Researcher: What surface does this 65-residue minibinder cover on its target, the chitooligosaccharide deacetylase from Sphingopyxis sp. GW247-27LB?

The target sequence is: MAWSLQEYRDIISKYKPIICDYPDTAGRDSFCIIRHDVEFSVSRAFDLMKIDSECGIRASFFFQVMNGAYNPLSVANRALIRQIAEAGHHVGLHLYVSHIEPGDVATLRRELAFQRDILAAILGRAVDRFSYHRPPRWVLALEEPVLDDIINAYAPEYFELTDGAPPAEILYMADSQHNWKYGHPLDDSKYRKFQILLHADEWTGDGAEARDNFHELIERNRAEFVEIIRSECNHYDRIMAN

The starting binder is: MDIKKMSIAELIELADELLEKGDPESIAFHKEVVKELEKQEDPDNQVGPVLQEKRLARFLRRKAS

The predicted pose of the binder on its target:
Amino acid sequence: MAWSLQEYRDIISKYKPIICDYPDTAGRDSFCIIRHDVEFSVSRAFDLMKIDSECGIRASFFFQVMNGAYNPLSVANRALIRQIAEAGHHVGLHLYVSHIEPGDVATLRRELAFQRDILAAILGRAVDRFSYHRPPRWVLALEEPVLDDIINAYAPEYFELTDGAPPAEILYMADSQHNWKYGHPLDDSKYRKFQILLHADEWTGDGAEARDNFHELIERNRAEFVEIIRSECNHYDRIMAN
Amino acid sequence: MDIKKMSIAELIELADELLEKGDPESIAFHKEVVKELEKQEDPDNQVGPVLQEKRLARFLRRKAS
């Protein structure tokens, strides 16, 4: 079933023999980077992390610190983010850039450092990687590193072409907006080098079309918010029963 | 071939094939394919067309050397 956790496992299984981390791609003639951008639900990301662990792979999980959908500093979410790292997965920054004027590289550098440092405080260790959230052309066109000591998921060696061992081309695939617009990972491919973006927010137990997936995502967040109210307001259940 | 009716995935595959061929007609058509990619992609997420422009620039630098 499309968008089911079984389909997710089938994708991971196909690429597992060549899955490796960003730094380990250098010099390989085949590789696959598994990347997760966490945009709406930390608890869904944690559920997907458990599947990655069961499949015997390690992936990168990129968290936003400026979005309105989740608080990465909350007791519950911070614990989940730390557990993802403790399980051996990599935690990085999903960099929010929509508030930066196009071309303002100086502000981009300050924002990357600022948002990275917030996530590092949440995590309790250094953050060594980032991915752009909704990258416009101007950030993708930059020829120099934003900061020298942080992996950019959109750097040429992970996203474009590798110099060196043939084959040089890298296939970027993403489930963004519930749509495999760059190709589906289970289709036959001539490529041997991959970066696959898989959002936890797109995958459900039995799979769902985009509309029903949004309904489940909203309901999960609503239920989590109700639990927050219950934890802060002892009288909530009594009042709502009436 | 009506590239306006192709999916983003199909346009990306075509762009890669045109660079593989590498002759002047294919390179000219690659530029048309990338323009169509830019039109179809979200202006706030221009990953596909930017990737293809970088692939073309790298191809041209290698050919010039």
């Amino acid at each position: 079933m499309a968008w089911s956790l079984q389909e997710y496992r089938d994708i991971i299984s196909k690429y597992k023999p060549i899955i490796c981390d960003y730094p380990d791609t250098a010099g390989r003639d085949s590789f696959c980077i598994i990347r997760h951008d966490v945009e709406f639900s930390v608890s869904r990301a944690f559920d997907l992390m458990k599947i990655d662990s069961e499949c015997g792979i390690r992936a990168s999980f990129f968290f936003q610190v400026m979005n309105g959908a989740y608080n990465p500093l909350s007791v519950a979410n911070r614990a989940l983010i730390r557990q993802i790292a403790e399980a051996g997965h990599h935690v990085g920054l999903h960099l929010y850039v929509s508030h930066i004027e196009p071309g303002d590289v100086a502000t981009l550098r300050r924002e990357l450092a600022f948002q990275r440092d917030i996530l590092a405080a949440i995590l309790g260790r250094a953050v060594d990687r980032f991915s752009y959230h909704r990258p416009p052309r101007w950030v993708l066109a930059l020829e120099e590193p934003v900061l020298d000591d942080i992996i950019n998921a959109y750097a040429p060696e992970y996203f474009e072409l590798t110099d060196g061992a043939p084959p040089a081309e890298i296939l970027y695939m993403a489930d963004s907006q519930h749509n495999w617009k760059y190709g589906h990972p289970l289709d036959d491919s001539k490529y041997r080098k991959f970066q696959i973006l898989l959002h936890a927010d797109e995958w459900t137990g039995d799979g769902a079309e985009a509309r029903d997936n949004f309904h489940e995502l909203i309901e999960r967040n609503r239920a989590e918010f109700v639990e927050i109210i219950r934890s802060e307001c002892n009288h909530y259940d009594r009042i709502m029963a009436n | 071939m009506d590239i306006k009716k192709m999916s983003i995935a199909e346009l990306i595959e075509l762009a890669d094939e045109l660079l593989e061929k590498g002759d002047p007609e294919s390179i000219a058509f690659h530029k048309e394919v990338v323009k169509e990619l830019e039109k179809q992609e979200d202006p706030d997420n221009q990953v596909g067309p930017v990737l293809q422009e970088k692939r073309l620039a790298r191809f041209l630098r290698r050919k010039a050397s």

Modeller: It covers a hydrophobic patch, including target L140, F159, Y172 and Y182, bordered by the charged R134, R137, E160, K181 and K190. The binder's first helix lies by target Y182 and Y191, its third runs from target R137 toward L161, and the loop before the third reaches target R134 and K181. All structures and outcomes here are computed rather than measured, with each mutation's effect inferred from how a prediction rates the interface.

Researcher: What happens with P49S and V50I, both in the third helix?

Modeller: Computed binding goes up sharply. Binder P49 only grazes target R137, whereas serine hydrogen-bonds to it, and I50 keeps valine's contacts with target R137 and L140 while offering more hydrophobic surface. Salt bridges also rearrange elsewhere. Either mutation could be responsible, and both carry forward into the running best.

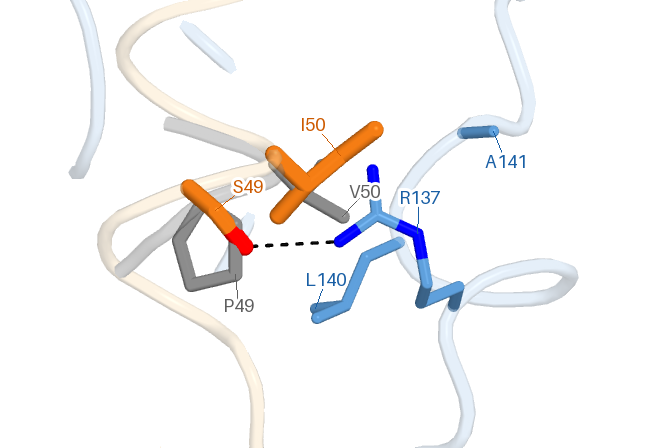
P49S and V50I beside target R137, L140 and A141, with old side chains gray, new ones orange and target residues blue. These views use one predicted model apiece and draw its polar contacts as dashes; only those that persist from model to model count as bonds in the text.

Researcher: And I12L, in the first helix?

Modeller: It is predicted to bind worse and is dropped. Leucine still rests against target Y182, but binder E41 no longer does. Moving the side-chain branch may disturb the fit around that ring.

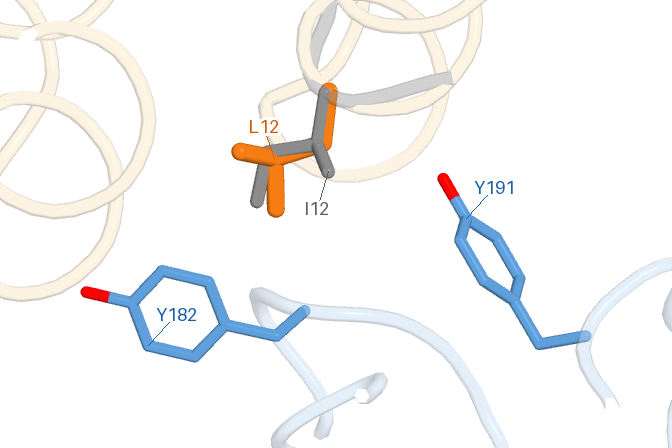
I12L beside target Y182 and Y191.

Researcher: What about I12V with E53K in the third helix?

Modeller: Computed binding goes down, so neither stays. The shorter valine scarcely reaches target Y182 and Y191. At binder position 53, a salt bridge to target R137 gives way to neighbouring positive charges, and binder S49 loses its hydrogen bond to that arginine. Repulsion is a plausible cause, though this variant cannot separate the mutations.

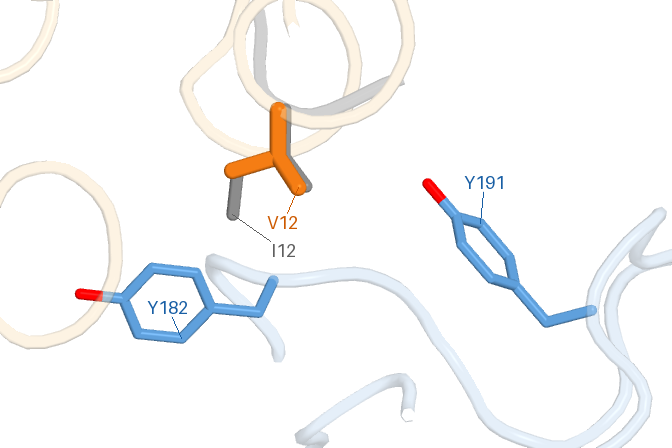
I12V beside target Y182 and Y191.

Researcher: How does E41L, in the loop, fare?

Modeller: The variant is predicted to bind far worse and is set aside. Binder E41 both lies against target Y182 and hydrogen-bonds to it. Leucine's side chain cannot make that bond, which may matter, but the variant cannot be placed reliably, so its contacts are unknown.

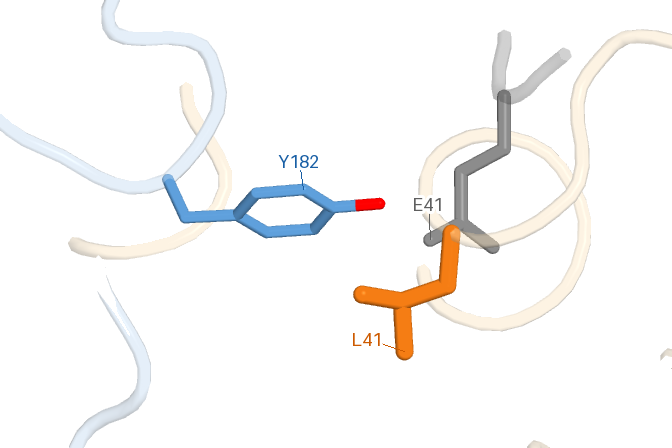
E41L laid onto the earlier design's pose, near target Y182.

Researcher: What does A9T do in the first helix?

Modeller: Computed binding goes down, and alanine stays. Binder A9 nestles against target Y182 and shares a backbone hydrogen bond with target K181. Threonine instead bonds to the backbone of target K181 and G183, without the ring contact. A small side chain probably suits this close approach.

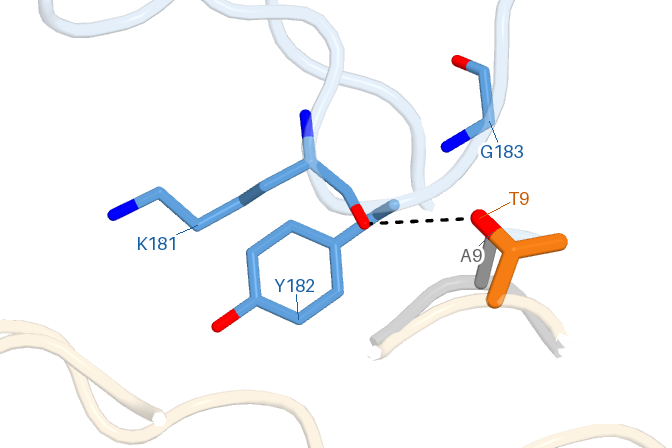
A9T beside target K181, Y182 and G183.

Researcher: And I12V on its own?

Modeller: Computed binding is about unchanged, so the running best keeps isoleucine. Valine only brushes target Y182 and Y191, suggesting that isoleucine's fuller contact is dispensable. This also points to E53K as the likely problem in the earlier pair.

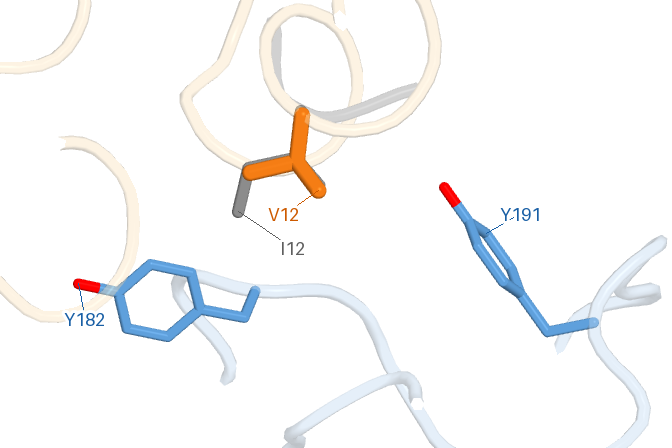
I12V with target Y182 and Y191.

Researcher: What about E53D and K54E, in the third helix?

Modeller: Together they are predicted to bind far worse, and neither is kept. In the running best, binder E53 pairs with target R137, while binder K54 bonds to the backbone of target L140 and lies along A141 and E160. The variant's placement is uncertain. Aspartate may be too short, or the new glutamate may repel target E160.

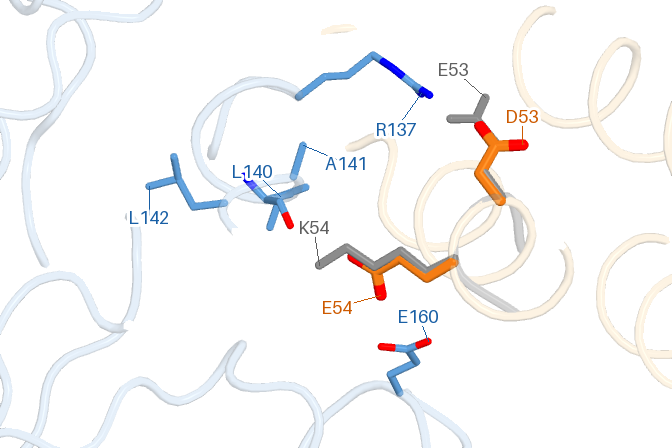
E53D and K54E laid onto the earlier design's pose, near target R137, L140, A141 and E160.

Researcher: What comes of E13P, in the first helix?

Modeller: It is predicted to bind better and joins the running best. Binder E13 leans on target K190; with proline, the backbone hydrogen-bonds to K190 and the residue meets target Y191, though binder I12 loses touch with target Y182. Proline often strains a helix, but here a nonpolar surface beside the tyrosine may outweigh that cost.

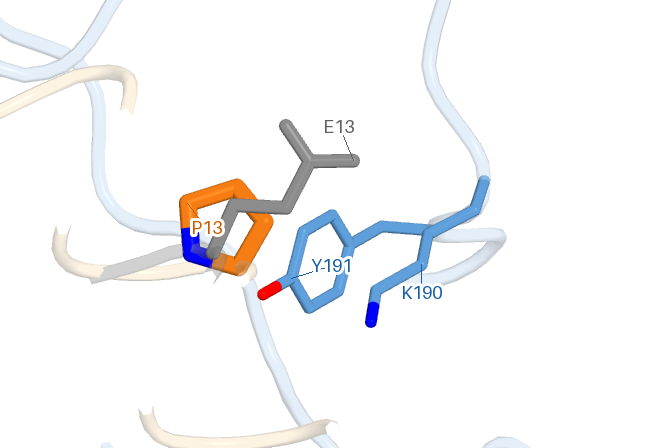
E13P beside target K190 and Y191.

Researcher: How about D42I in the loop with R55L in the third helix?

Modeller: Computed binding goes down steeply, and both are discarded. Binder D42 forms a salt bridge with target K181, and binder R55 hydrogen-bonds to the backbone of target E160 and I170. Hydrophobic side chains can do neither job, but with no dependable structure and both changed at once, the blame is unassigned.

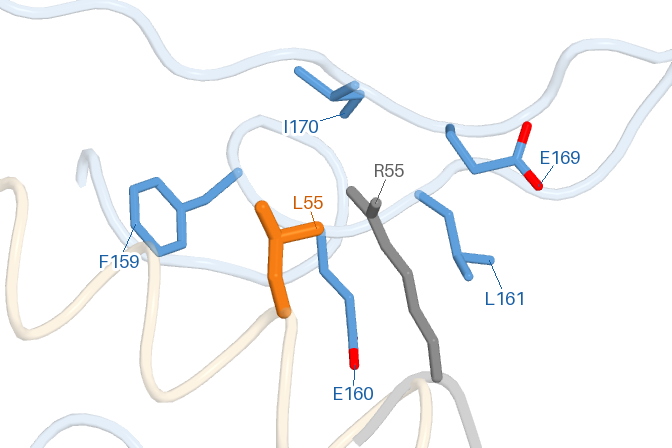
R55L laid onto the earlier design's pose, near target E160, L161, E169 and I170.

Researcher: And D16Q in the first helix with L51V in the third?

Modeller: This variant is predicted to bind much worse, so the running best stands. Binder D16 hydrogen-bonds to target Y191, despite sitting near the like-charged target E169; glutamine finds no lasting partner. Binder V51 retains leucine's contacts with target F159 and E160. Binder A9 and P13 also lose contacts, suggesting a loosened first helix, though either mutation could contribute.

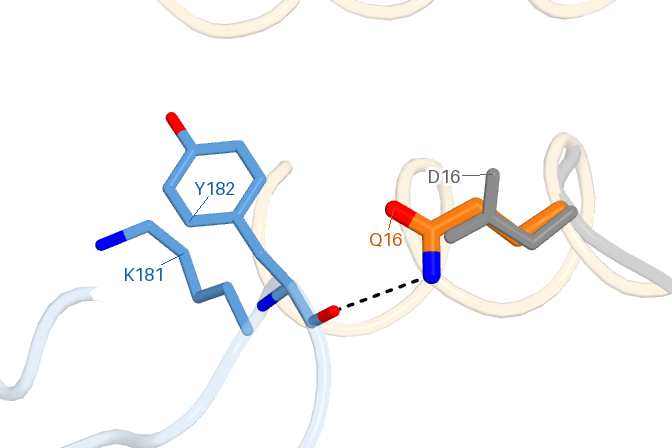
D16Q with the old binder laid onto the new pose, showing target K181 and Y182.

Researcher: What do P13I and L51I do together?

Modeller: Computed binding holds about level, and neither is adopted. Binder I13 still touches target Y191 but lacks the bond to target K190, while binder I12 regains target Y182. Binder I51 meets target F159 and E160 as leucine does. Both sites may tolerate another hydrophobic residue, or opposing effects may cancel.

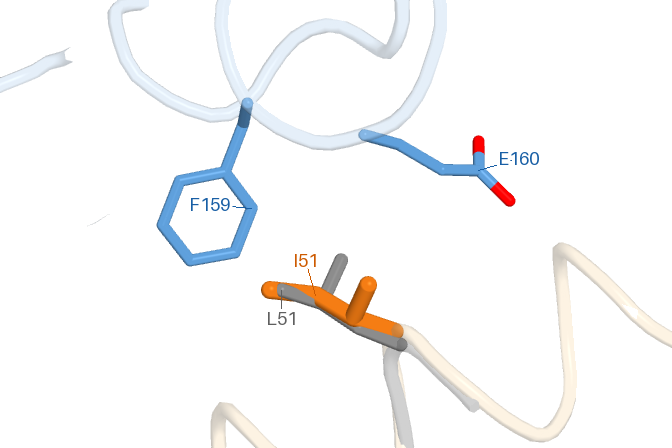
L51I beside target F159 and E160.

Researcher: What about I8F, in the first helix?

Modeller: It is predicted to bind worse, so isoleucine remains. Both side chains lie against target K181 and Y182, but with phenylalanine, target Y182 loses its contact with binder A9 and its hydrogen bond to binder E41. The larger ring seems to crowd its neighbours.

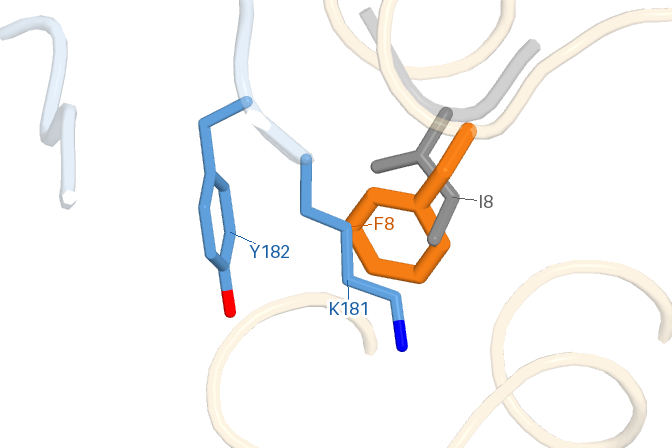
I8F beside target K181 and Y182.

Researcher: And D16S with R55K?

Modeller: Computed binding goes down, and the pair is left behind. Binder S16 trades target Y191 for A165 and E169. Binder K55 bonds to the backbone of target G164 and pairs with E169, giving up arginine's hold on target E160 and I170. Binder P13 also loses target K190 and Y191. The new contacts apparently do not repay the old.

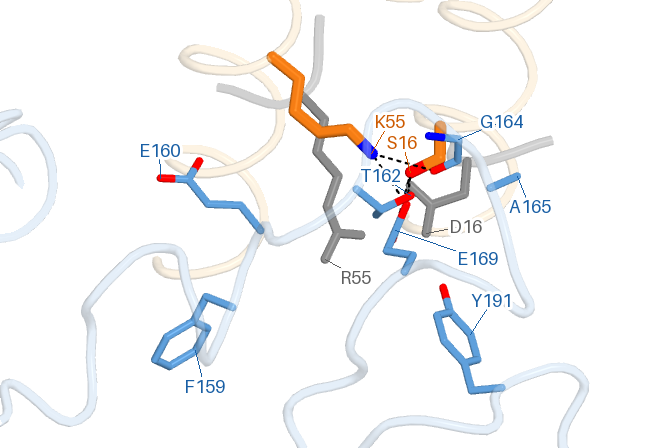
D16S and R55K among target E160, G164, A165, E169 and Y191.

Researcher: How does L51M fare?

Modeller: Computed binding goes up, making this the running best. Methionine touches target F159 and E160 just as leucine does, so its partners alone do not explain the gain. Its flexible chain may let the loop settle, since binder D44 now rests against target R134 and binder N45 gains a backbone hydrogen bond to target Y182.

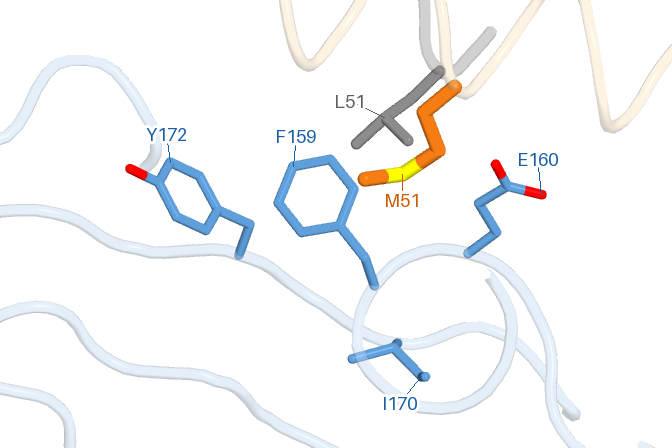
L51M beside target F159, E160, I170 and Y172.

Researcher: What does D44N do in that loop?

Modeller: It is predicted to bind about as well, and aspartate is retained. Asparagine stays against target R134 without the salt bridge, and binder D42 loses its bridge to target K181. Neither charge pair appears essential here.

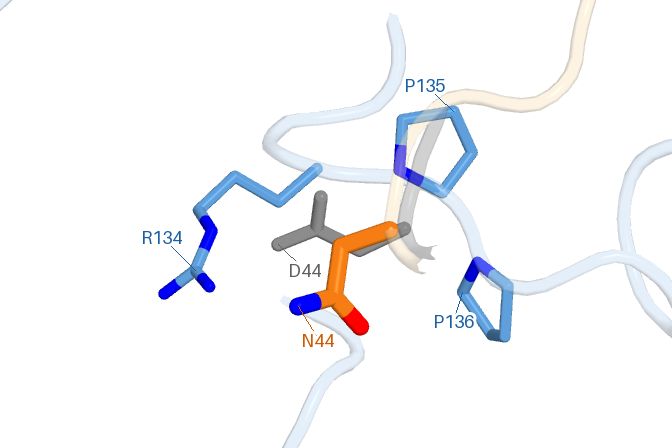
D44N beside target R134, P135 and P136.

Researcher: And I8W with R55L?

Modeller: Computed binding goes down a long way, and neither carries forward. No trustworthy arrangement emerges. Tryptophan may be too bulky where binder I8 meets target K181 and Y182, and leucine cannot reproduce arginine's bonds to the target backbone. Both variants containing R55L fare very poorly, but neither isolates it.

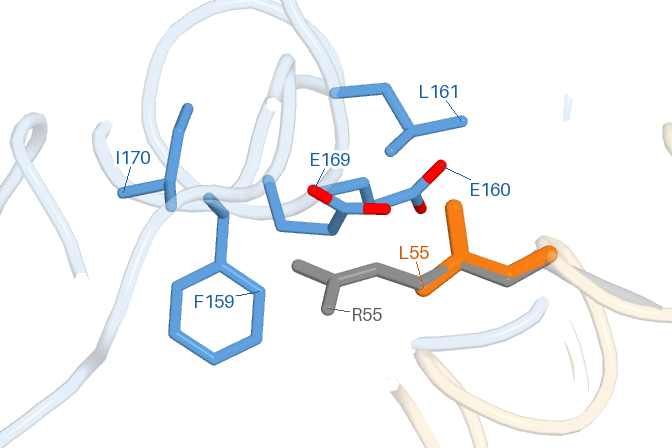
R55L laid onto the earlier design's pose, near target E160, L161, E169 and I170.

Researcher: Which design is best overall?

Modeller: The one carrying E13P, P49S, V50I and L51M. It is predicted to bind far better than the start, with a confidently modelled interface.

Its sequence is: MDIKKMSIAELIPLADELLEKGDPESIAFHKEVVKELEKQEDPDNQVGSIMQEKRLARFLRRKAS

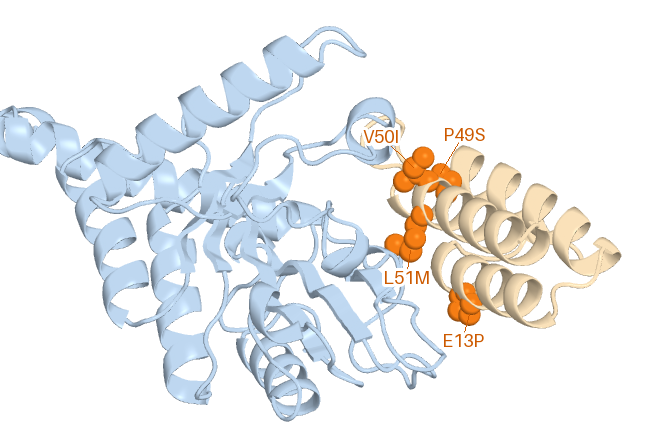
The whole final complex, with the target pale blue, the binder pale orange and side chains that differ from the start as orange spheres.

Researcher: So what does this target want from a binder?

Modeller: The predictions favor a hydrophobic face on the third helix, with binder V47, I50 and M51 covering target L140, F159, Y172 and Y182. Around it they favor matched polar partners: binder S49 and an acidic E53 for target R137, and long, basic K54 and R55 for the target backbone and E160. Around target Y182, they prefer binder isoleucine at 8, a small alanine at 9 and a hydrogen-bonding glutamate at 41. By target Y191, they favor a nonpolar binder residue at 13 and aspartate at 16.

Binder position 12 tolerates valine and 44 tolerates asparagine. The predictions argue against an aromatic ring at 8, threonine at 9, and leucine at 12 or 41. They also disfavor reversing the charge at 53 or 54 and replacing D16 or R55, although that evidence comes only from paired mutations.